Substitutions in a minibinder against an ASCH domain protein

The target was an ASCH domain-containing protein from Bacillales, possibly one domain of a larger chain. Its site comprised a cluster of aromatic and aliphatic side chains, an acidic loop, and a region of strands and turns mixing aromatic, hydroxyl and acidic groups. All structures and outcomes here were predicted, and none was measured.

Target sequence: MKAITIIQPWATLIAIGAKQYETRSWPTKHRGEIAIHAGKKIDKDACKYPEIRAALEQHGYTVDNLPTGAVVAIAKLTNCLKSVDTWTDGYELEGNRLVYSPEYEFGDFEPGRYAWEMSDVKMLMKPLPAKGQQGLWNLANQF

Starting binder, 64 residues: NSDGASFKEQLERRARRRETLIQALVKFEGMTREQAAAEVERLSKENVDMNVIVDKAMRRKAAQ

Predicted starting complex, target first:
């Protein structure tokens, strides 16, 4: 199964369904199942931001209990869209799709970057410990 | 986000973009800073393409 490593709290925001796009400097042709792997790093400034903190707390998460070094969800990668323009309250992706608040707070949508659209997110009952790798990597037959 | 700007850096970038738009309206539309800040708030609620706003302001100035 393909996997991607994501800094917290962004991995958990995907897992709880709050974040729909993962942003990267590089595109992918992969579609279908993708494991959401939470890396070891936590963006603590993000965790303090009121709307993010509230979303995390609604699902029982704090900066102190976020899973790290583990697969937290399985999602469906349905699209990979280039970010092409800035708006006064948003970003434009190719195909005339706008990204609004709060989504643009959850990623780096600078024009020239890529938004990986996630759907059908299934959070794991227990995070599966796994060592992360760079890029889109293969999670061997643990599933 | 793993290969992009941190959350703090993204907030700072959006603040700088807001300031740049304010300064463009002051310079090219002849607004006071207070008028430009109010216009930027109005434009944010409308969610308009920033490049279009700056280009229009610069073209109006150049056409005078």
């Amino acid at each position: 199964m393909k996997a991607i490593t994501i800094i917290q709290p962004w991995a958990t925001l995907i897992a709880i369904g709050a974040k729909q796009y993962e942003t990267r400097s590089w595109p992918t042709k992969h579609r279908g199942e993708i494991a959401i792997h939470a890396g070891k790093k936590i963006d603590k400034d993000a965790c303090k931001y009121p709307e993010i903190r509230a979303a995390l707390e609604q699902h029982g998460y704090t900066v102190d209990n976020l899973p790290t070094g583990a697969v937290v969800a399985i999602a469906k990668l349905t699209n990979c869209l280039k970010s092409v323009d800035t708006w006064t309250d948003g970003y434009e992706l190719e195909g005339n799709r706008l990204v609004y608040s709060p989504e643009y707070e959850f990623g780096d949508f600078e024009p020239g970057r890529y938004a990986w659209e996630m759907s059908d997110v299934k959070m794991l009952m227990k995070p599966l410990p796994a060592k992360g790798q760079q890029g889109l990597w293969n999670l061997a037959n643990q599933f | 986000n793993s290969d992009g700007a941190s959350f703090k850096e993204q907030l700072e970038r959006r603040a700088r973009r807001r300031e740049t738009l304010i300064q463009a309206l002051v310079k090219f539309e002849g607004m006071t800073r207070e008028q430009a800040a109010a216009e930027v708030e109005r434009l944010s609620k409308e969610n308009v393409d920033m490049n279009v706003i700056v280009d229009k302001a610069m073209r109006r100035k150049a056409a005078q």

At the start, the binder's first helix set Phe7 among target Trp10, Ala46, Tyr49 and Ile52, while its Arg13 and Arg17 paired with the acidic loop. The beginning of its third helix lay against target Trp87 and Thr88. Below, residues belong to the binder unless attributed to the target.

Design 1 carried Ser44Thr, with which predicted affinity stayed about level. Ser44, in the second helix, had only grazed target Thr88 and Asp89. Threonine, larger by a methyl group, rested against both, but the closer fit brought no evident benefit and was not kept.

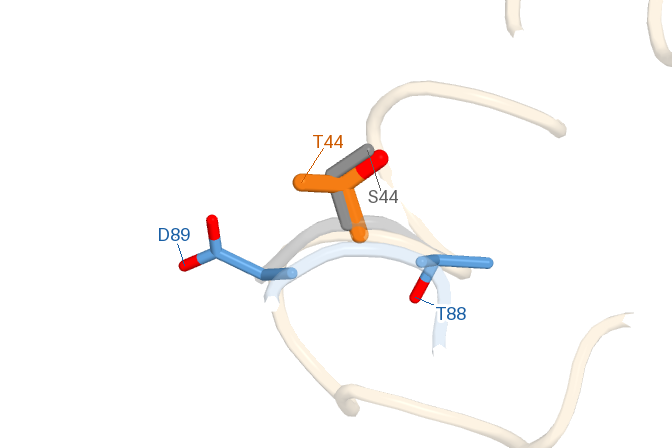
Ser44Thr beside target Thr88 and Asp89, with the old side chain gray, the new one orange and target residues blue. Dashes in these pictures mark polar contacts in a single prediction; the text follows the consensus of the predictions, so the two can differ.

In design 2, Leu43Ala likely left complex formation unaffected. This second-helix position lost its backbone hydrogen bond to target Thr88, while Leu21 met that threonine and Ser44 bonded to target Asp89. Gains and losses may have cancelled, and the starting binder remained the best design so far.

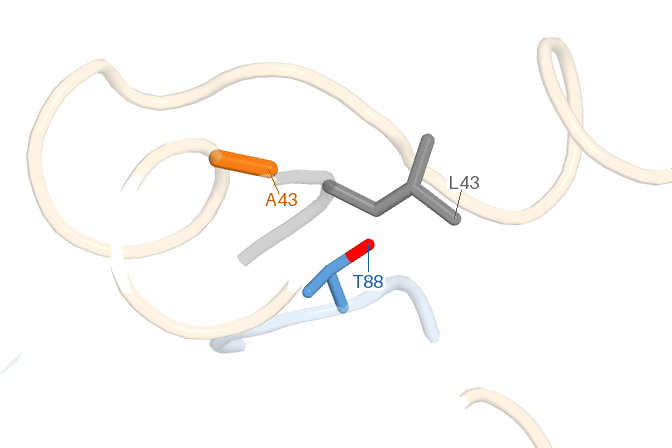
Leu43Ala with target Thr88.

Evaluating Asn51Leu in design 3 suggested better binding. Asn51, in the third helix, had hydrogen-bonded to target Asp85, whereas leucine lay against target Asp89. Arg18 gained a salt bridge to that same residue, and both Arg18 and Leu21 reached target Thr88. Replacing the amide with a nonpolar group may have let the helices settle differently around this turn. Leu51 was carried forward.

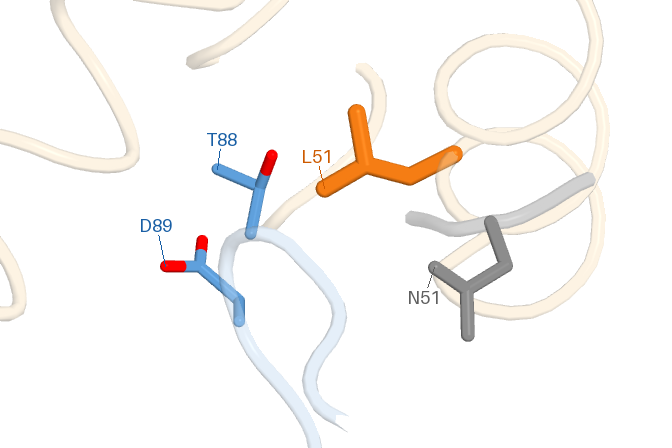
Asn51Leu near target Thr88 and Asp89, with the old binder laid onto the new pose.

With Phe7Trp/Leu51Lys in design 4, affinity was expected to fall sharply. Phe7 had filled the target's hydrophobic cluster and Leu51 had touched target Asp89, but the variant could not be placed reliably. The larger indole might have crowded the cluster, although this pair could not separate that effect from the lysine's. Both substitutions were dropped.

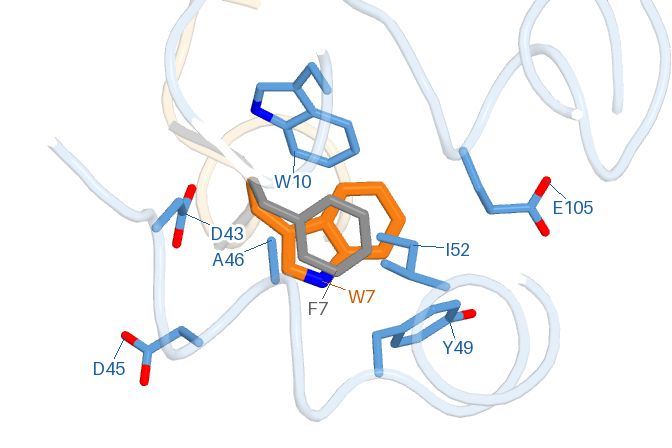
Phe7Trp among target Trp10, Asp43, Asp45, Ala46, Tyr49, Ile52 and Glu105.

Lys8Ala/Val52Asp, design 5, likely disfavored complex formation. In the first helix, alanine sat against target Asp45, which lysine had only brushed. In the third, aspartate gave up valine's packing on target Trp87, and the contacts recently gained by Arg18 and Leu21 disappeared. A carboxylate may have been unwelcome near this acidic surface, but neither substitution was tested alone. Design 3 stood.

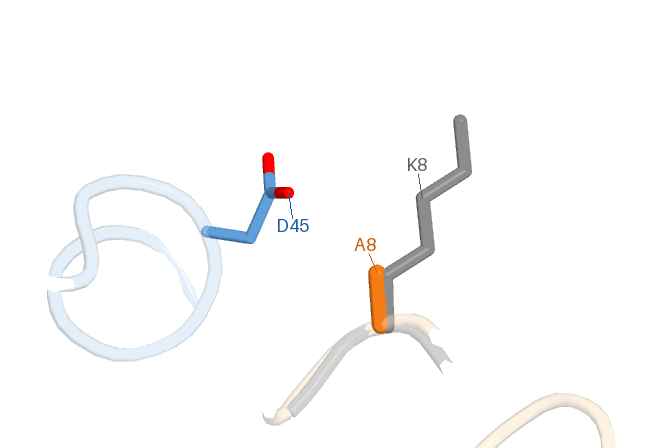
Lys8Ala beside target Asp45.

Modelling Arg14Trp in design 6 pointed to better binding. Arg14, in the first helix, had leaned on target Tyr104 and bonded to the backbone of target Tyr104 and Gly107. Tryptophan covered target Tyr104 and Glu105 and hydrogen-bonded to target Tyr91, while Arg17 gained contacts with target Thr86 and Trp87. A broad ring bearing a hydrogen-bond donor plausibly suited this partly aromatic patch. This became the best design so far.

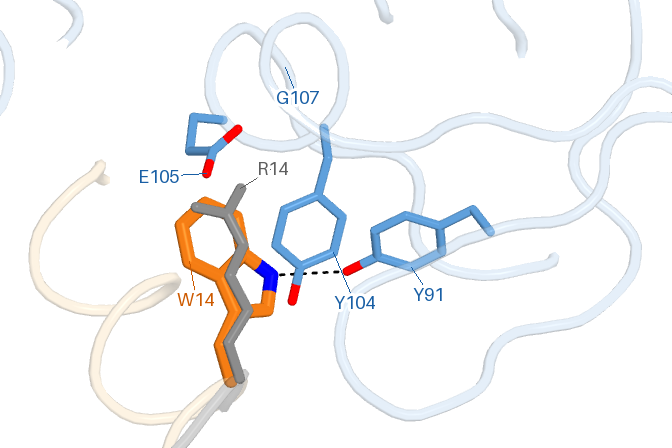
Arg14Trp with target Tyr91, Tyr104, Glu105 and Gly107.

Given Met50Lys in design 7, affinity was predicted to hold steady. In the current pose, neither side chain at this third-helix position made lasting contact with the target, which probably explained the tolerance. Asp49 and Val52 picked up target Tyr100 and Arg18 left target Thr88, with no net advantage. Met50 stayed.

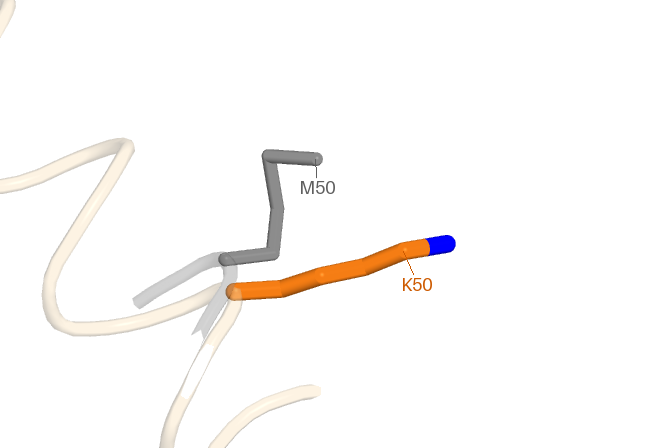
Met50Lys, with no target residue near enough to draw.

Design 8, Gln10Arg/Val52Arg, likely disfavored complex formation strongly. In the first helix, Arg10 kept glutamine's contact with target Asp108 and added hydrogen bonds to the backbone of target Glu105 and Gly107. Position 52 moved from target Trp87 to target Tyr100, and Asn1 and Ser2 lost some contacts. These exchanges did not readily explain so large a decline. The pair was discarded.

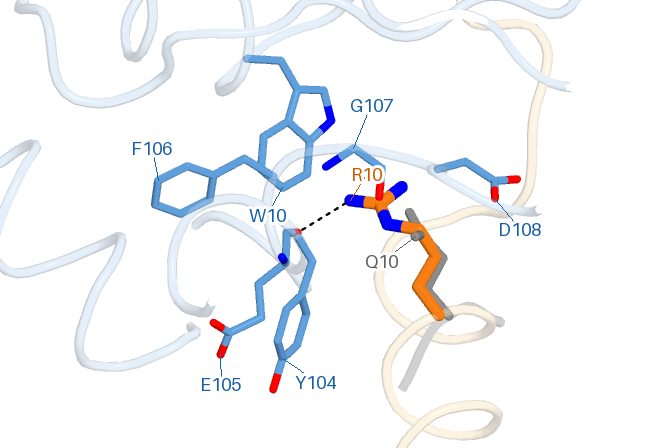
Gln10Arg beside target Trp10 and the target stretch from Tyr104 to Asp108.

Assessing Arg59Val in design 9 suggested poorer binding. Arg59, late in the third helix, had formed a salt bridge with target Asp85 and a hydrogen bond to the backbone of target Thr86. Valine, short and uncharged, made neither, and new packing of Asp55 on target Thr88 apparently did not compensate. Arg59 was retained.

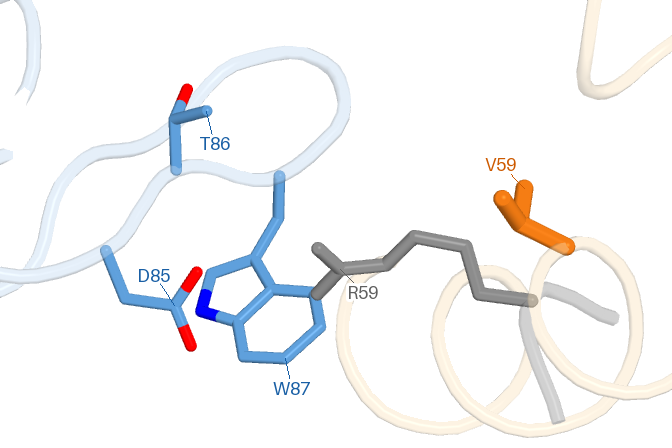
Arg59Val with target Asp85, Thr86 and Trp87.

With Arg18Ile in design 10, predicted affinity dropped steeply. Arg18 had reached from the first helix to lie on target Thr88 and pair with target Asp89. No dependable arrangement emerged for the variant. Isoleucine lacks both the reach and the charge, so the salt bridge may have been an important anchor. The substitution was rejected.

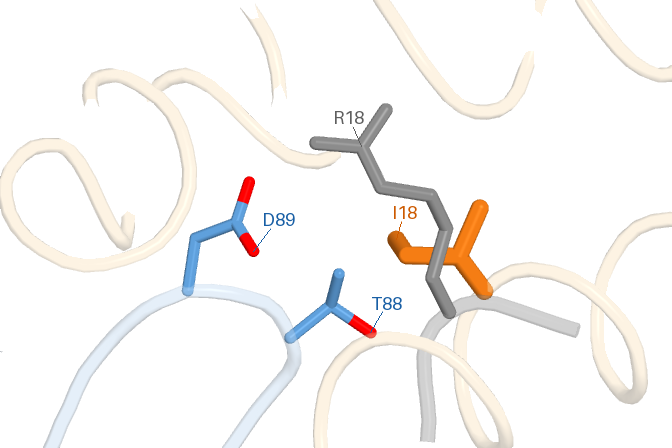
Arg18Ile near target Thr88 and Asp89, with the variant laid onto the earlier pose.

Lys8Met/Leu51Val in design 11 likely worked heavily against complex formation. Lys8 had rested on target Asp45 and Leu51 on target Thr88, and the variant's placement was too uncertain to read new contacts. Losing a positive charge near an aspartate, shortening the leucine, or both could have been responsible. Design 6 remained the best design so far.

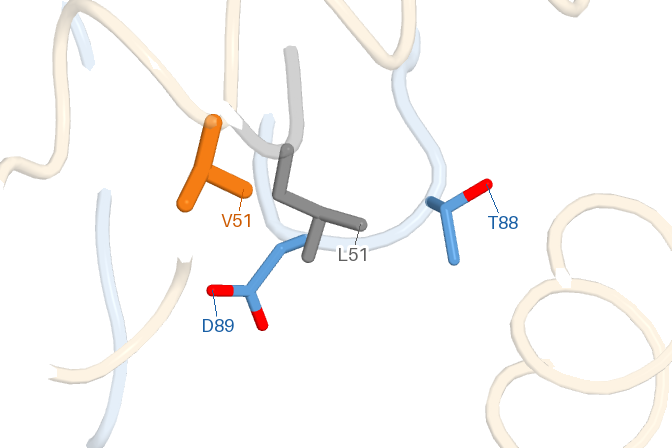
Leu51Val beside target Thr88 and Asp89.

Evaluating Gln10Arg alone in design 12 suggested essentially unchanged binding. Arginine still touched target Asp108 and now bonded to the backbone of target Gly107, but Asn1 lost contacts with target Trp10 and Thr23. The substitution was not kept. Its neutrality implied that the decline in design 8 had involved Arg52, alone or together with Arg10.

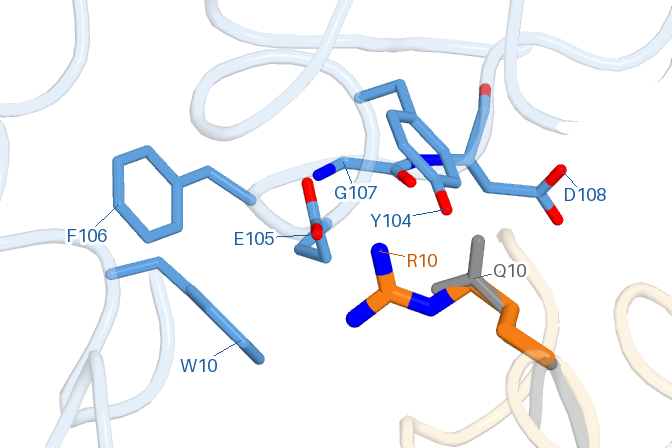
Gln10Arg with target Trp10, Tyr104, Glu105, Phe106, Gly107 and Asp108.

With Phe7Trp by itself in design 13, affinity was expected to decrease greatly. Phenylalanine had nestled among target Trp10, Asp45, Ala46, Tyr49, Ile52 and Glu105, its backbone bonded to target Asp43. Tryptophan yielded no trustworthy complex even without Lys51, supporting the idea of a pocket too tight for its fused rings. Phe7 stayed.

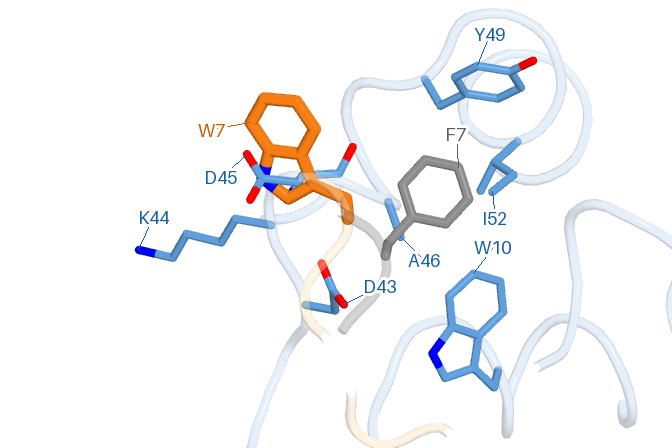
Phe7Trp laid onto the earlier pose, among target residues including Trp10, Ala46, Tyr49 and Ile52.

Design 15 would be unrelated to this one in position, but

Design 14, Asp55Met, likely disfavored complex formation by a wide margin. Asp55, in the third helix, had lain against target Trp87 and hydrogen-bonded to both the backbone and side chain of target Thr88. Methionine preserved only the packing, and Arg17 and Arg18 also lost packing in that region. The carboxylate's bonds probably held the target's turn in register. Asp55 was retained.

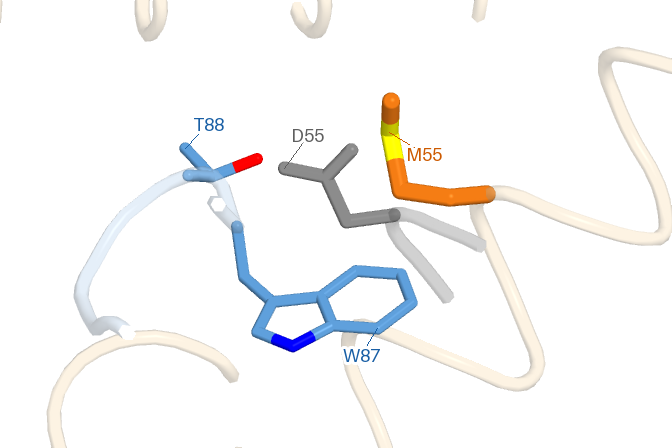
Asp55Met with target Trp87 and Thr88.

Modelling Phe7Leu/Gln10Ser in design 15 indicated much poorer binding. Both side chains became smaller, one in the hydrophobic pocket and the other beside target Asp108, and the binder could not be positioned with confidence. Leucine may have underfilled a pocket that tryptophan overfilled, though serine's share was unknown. Neither was carried forward.

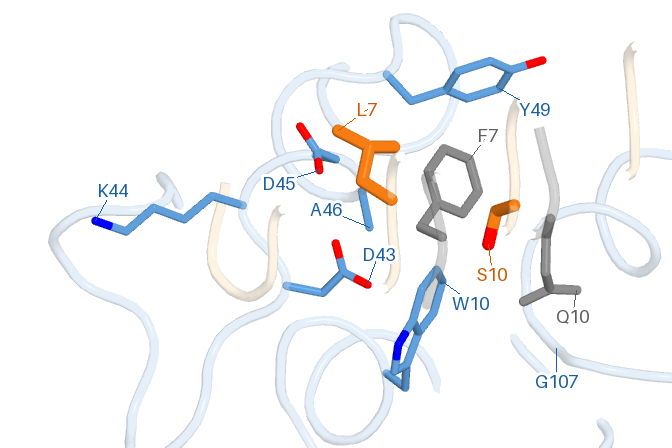
Phe7Leu/Gln10Ser laid onto the earlier pose, near target residues including Trp10, Ala46, Tyr49 and Gly107.

With Trp14Arg/Val52Arg in design 16, affinity was predicted to rise. The restored Arg14 touched target Tyr104 but lacked tryptophan's bond to target Tyr91, and Asn1 shed contacts. Arg52 kept valine's packing on target Trp87, extended to target Leu98 and formed a salt bridge with target Glu92, while Lys56 paired with target Asp85. The sequence was simply design 3 plus Arg52, so the gain appeared to come from that long, positively tipped side chain. This became the best design so far.

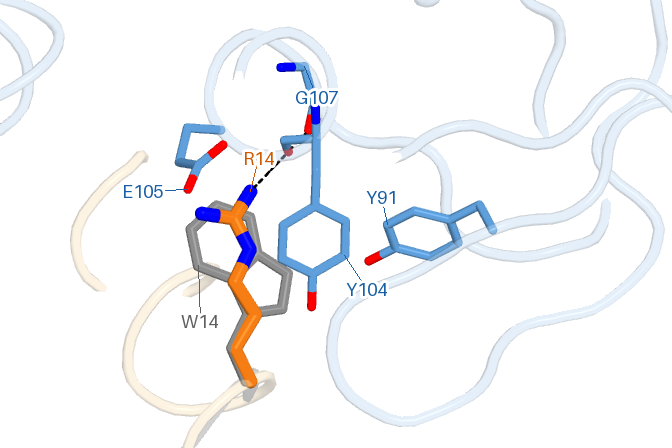
Trp14Arg with target Tyr91, Tyr104, Glu105 and Gly107.

Leu11Tyr in design 17 likely made little difference to complex formation. Both side chains leaned from the first helix onto target Tyr49, and Gln10 gained a bond to the backbone of target Asp108. The pocket's rim seemed to accept a larger ring without rewarding it, and Leu11 stayed.

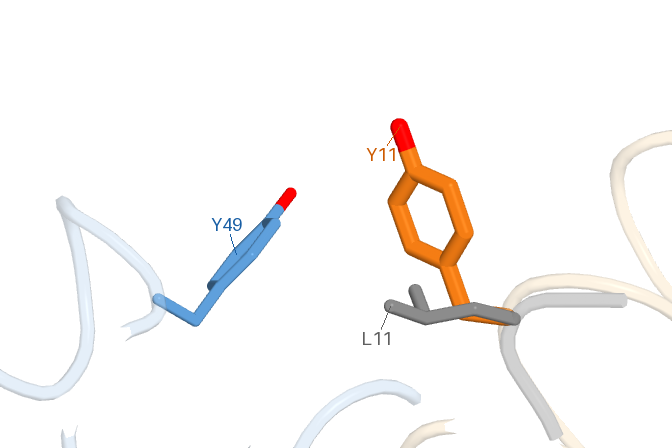
Leu11Tyr against target Tyr49.

Assessing Gln10Arg in design 18, now alongside Arg14 and Arg52, suggested better binding. Glutamine had only rested on target Asp108, whereas arginine also covered target Gly107 and bonded to the backbone of target Glu105 and Gly107. Arg14 gained salt bridges with target Asp89 and Glu105. Design 8 had made the same Arg10 bonds and differed in sequence only by Trp14, so the benefit evidently depended on position 14, perhaps through those salt bridges and the different seating of Arg52. The substitution was kept.

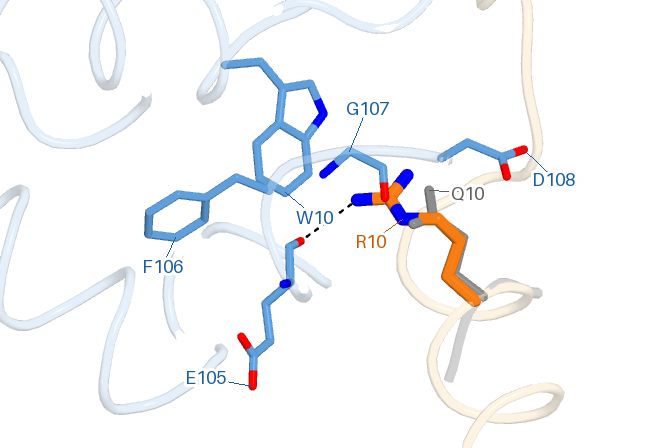
Gln10Arg beside target Trp10, Glu105, Phe106, Gly107 and Asp108.

Design 18, carrying Gln10Arg/Asn51Leu/Val52Arg, was the best overall. It was predicted to bind far better than the starting binder, with a confidently modelled interface.

Final sequence: NSDGASFKERLERRARRRETLIQALVKFEGMTREQAAAEVERLSKENVDMLRIVDKAMRRKAAQ

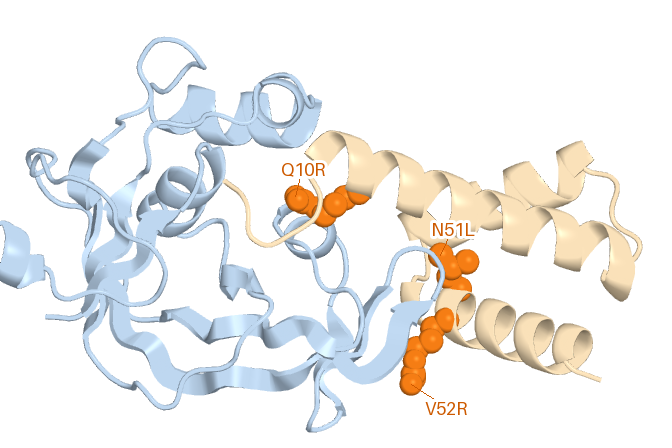
The final complex, with the target pale blue, the binder pale orange and the side chains changed from the start as orange spheres.

Against this target, the predictions favored phenylalanine at binder position 7, seated in the hydrophobic pocket, with long positive side chains facing the site's acidic groups. On the first helix, Arg10 bonded to the target backbone, Arg13 and Arg17 met target Glu110, Arg14 bridged to target Asp89 and Glu105, and Arg18 paired with target Asp89. Positions 13 and 17 were never varied, so their roles rested on contacts alone. On the third helix, the predictions favored leucine at 51 against the target's turn, arginine at 52 spanning target Trp87 and Glu92, aspartate at 55 bonding to target Thr88, and arginine at 59 reaching target Asp85.

They disfavored enlarging Phe7, possibly shrinking it too, and replacing the charged groups at 18, 55 or 59 with nonpolar ones. The substitutions tried at 11, 43, 44 and 50 offered little. Added positive charge depended on its neighbors: arginines at 10 and 52 together were strongly disfavored with tryptophan at 14, and gave the best predicted binding with arginine there.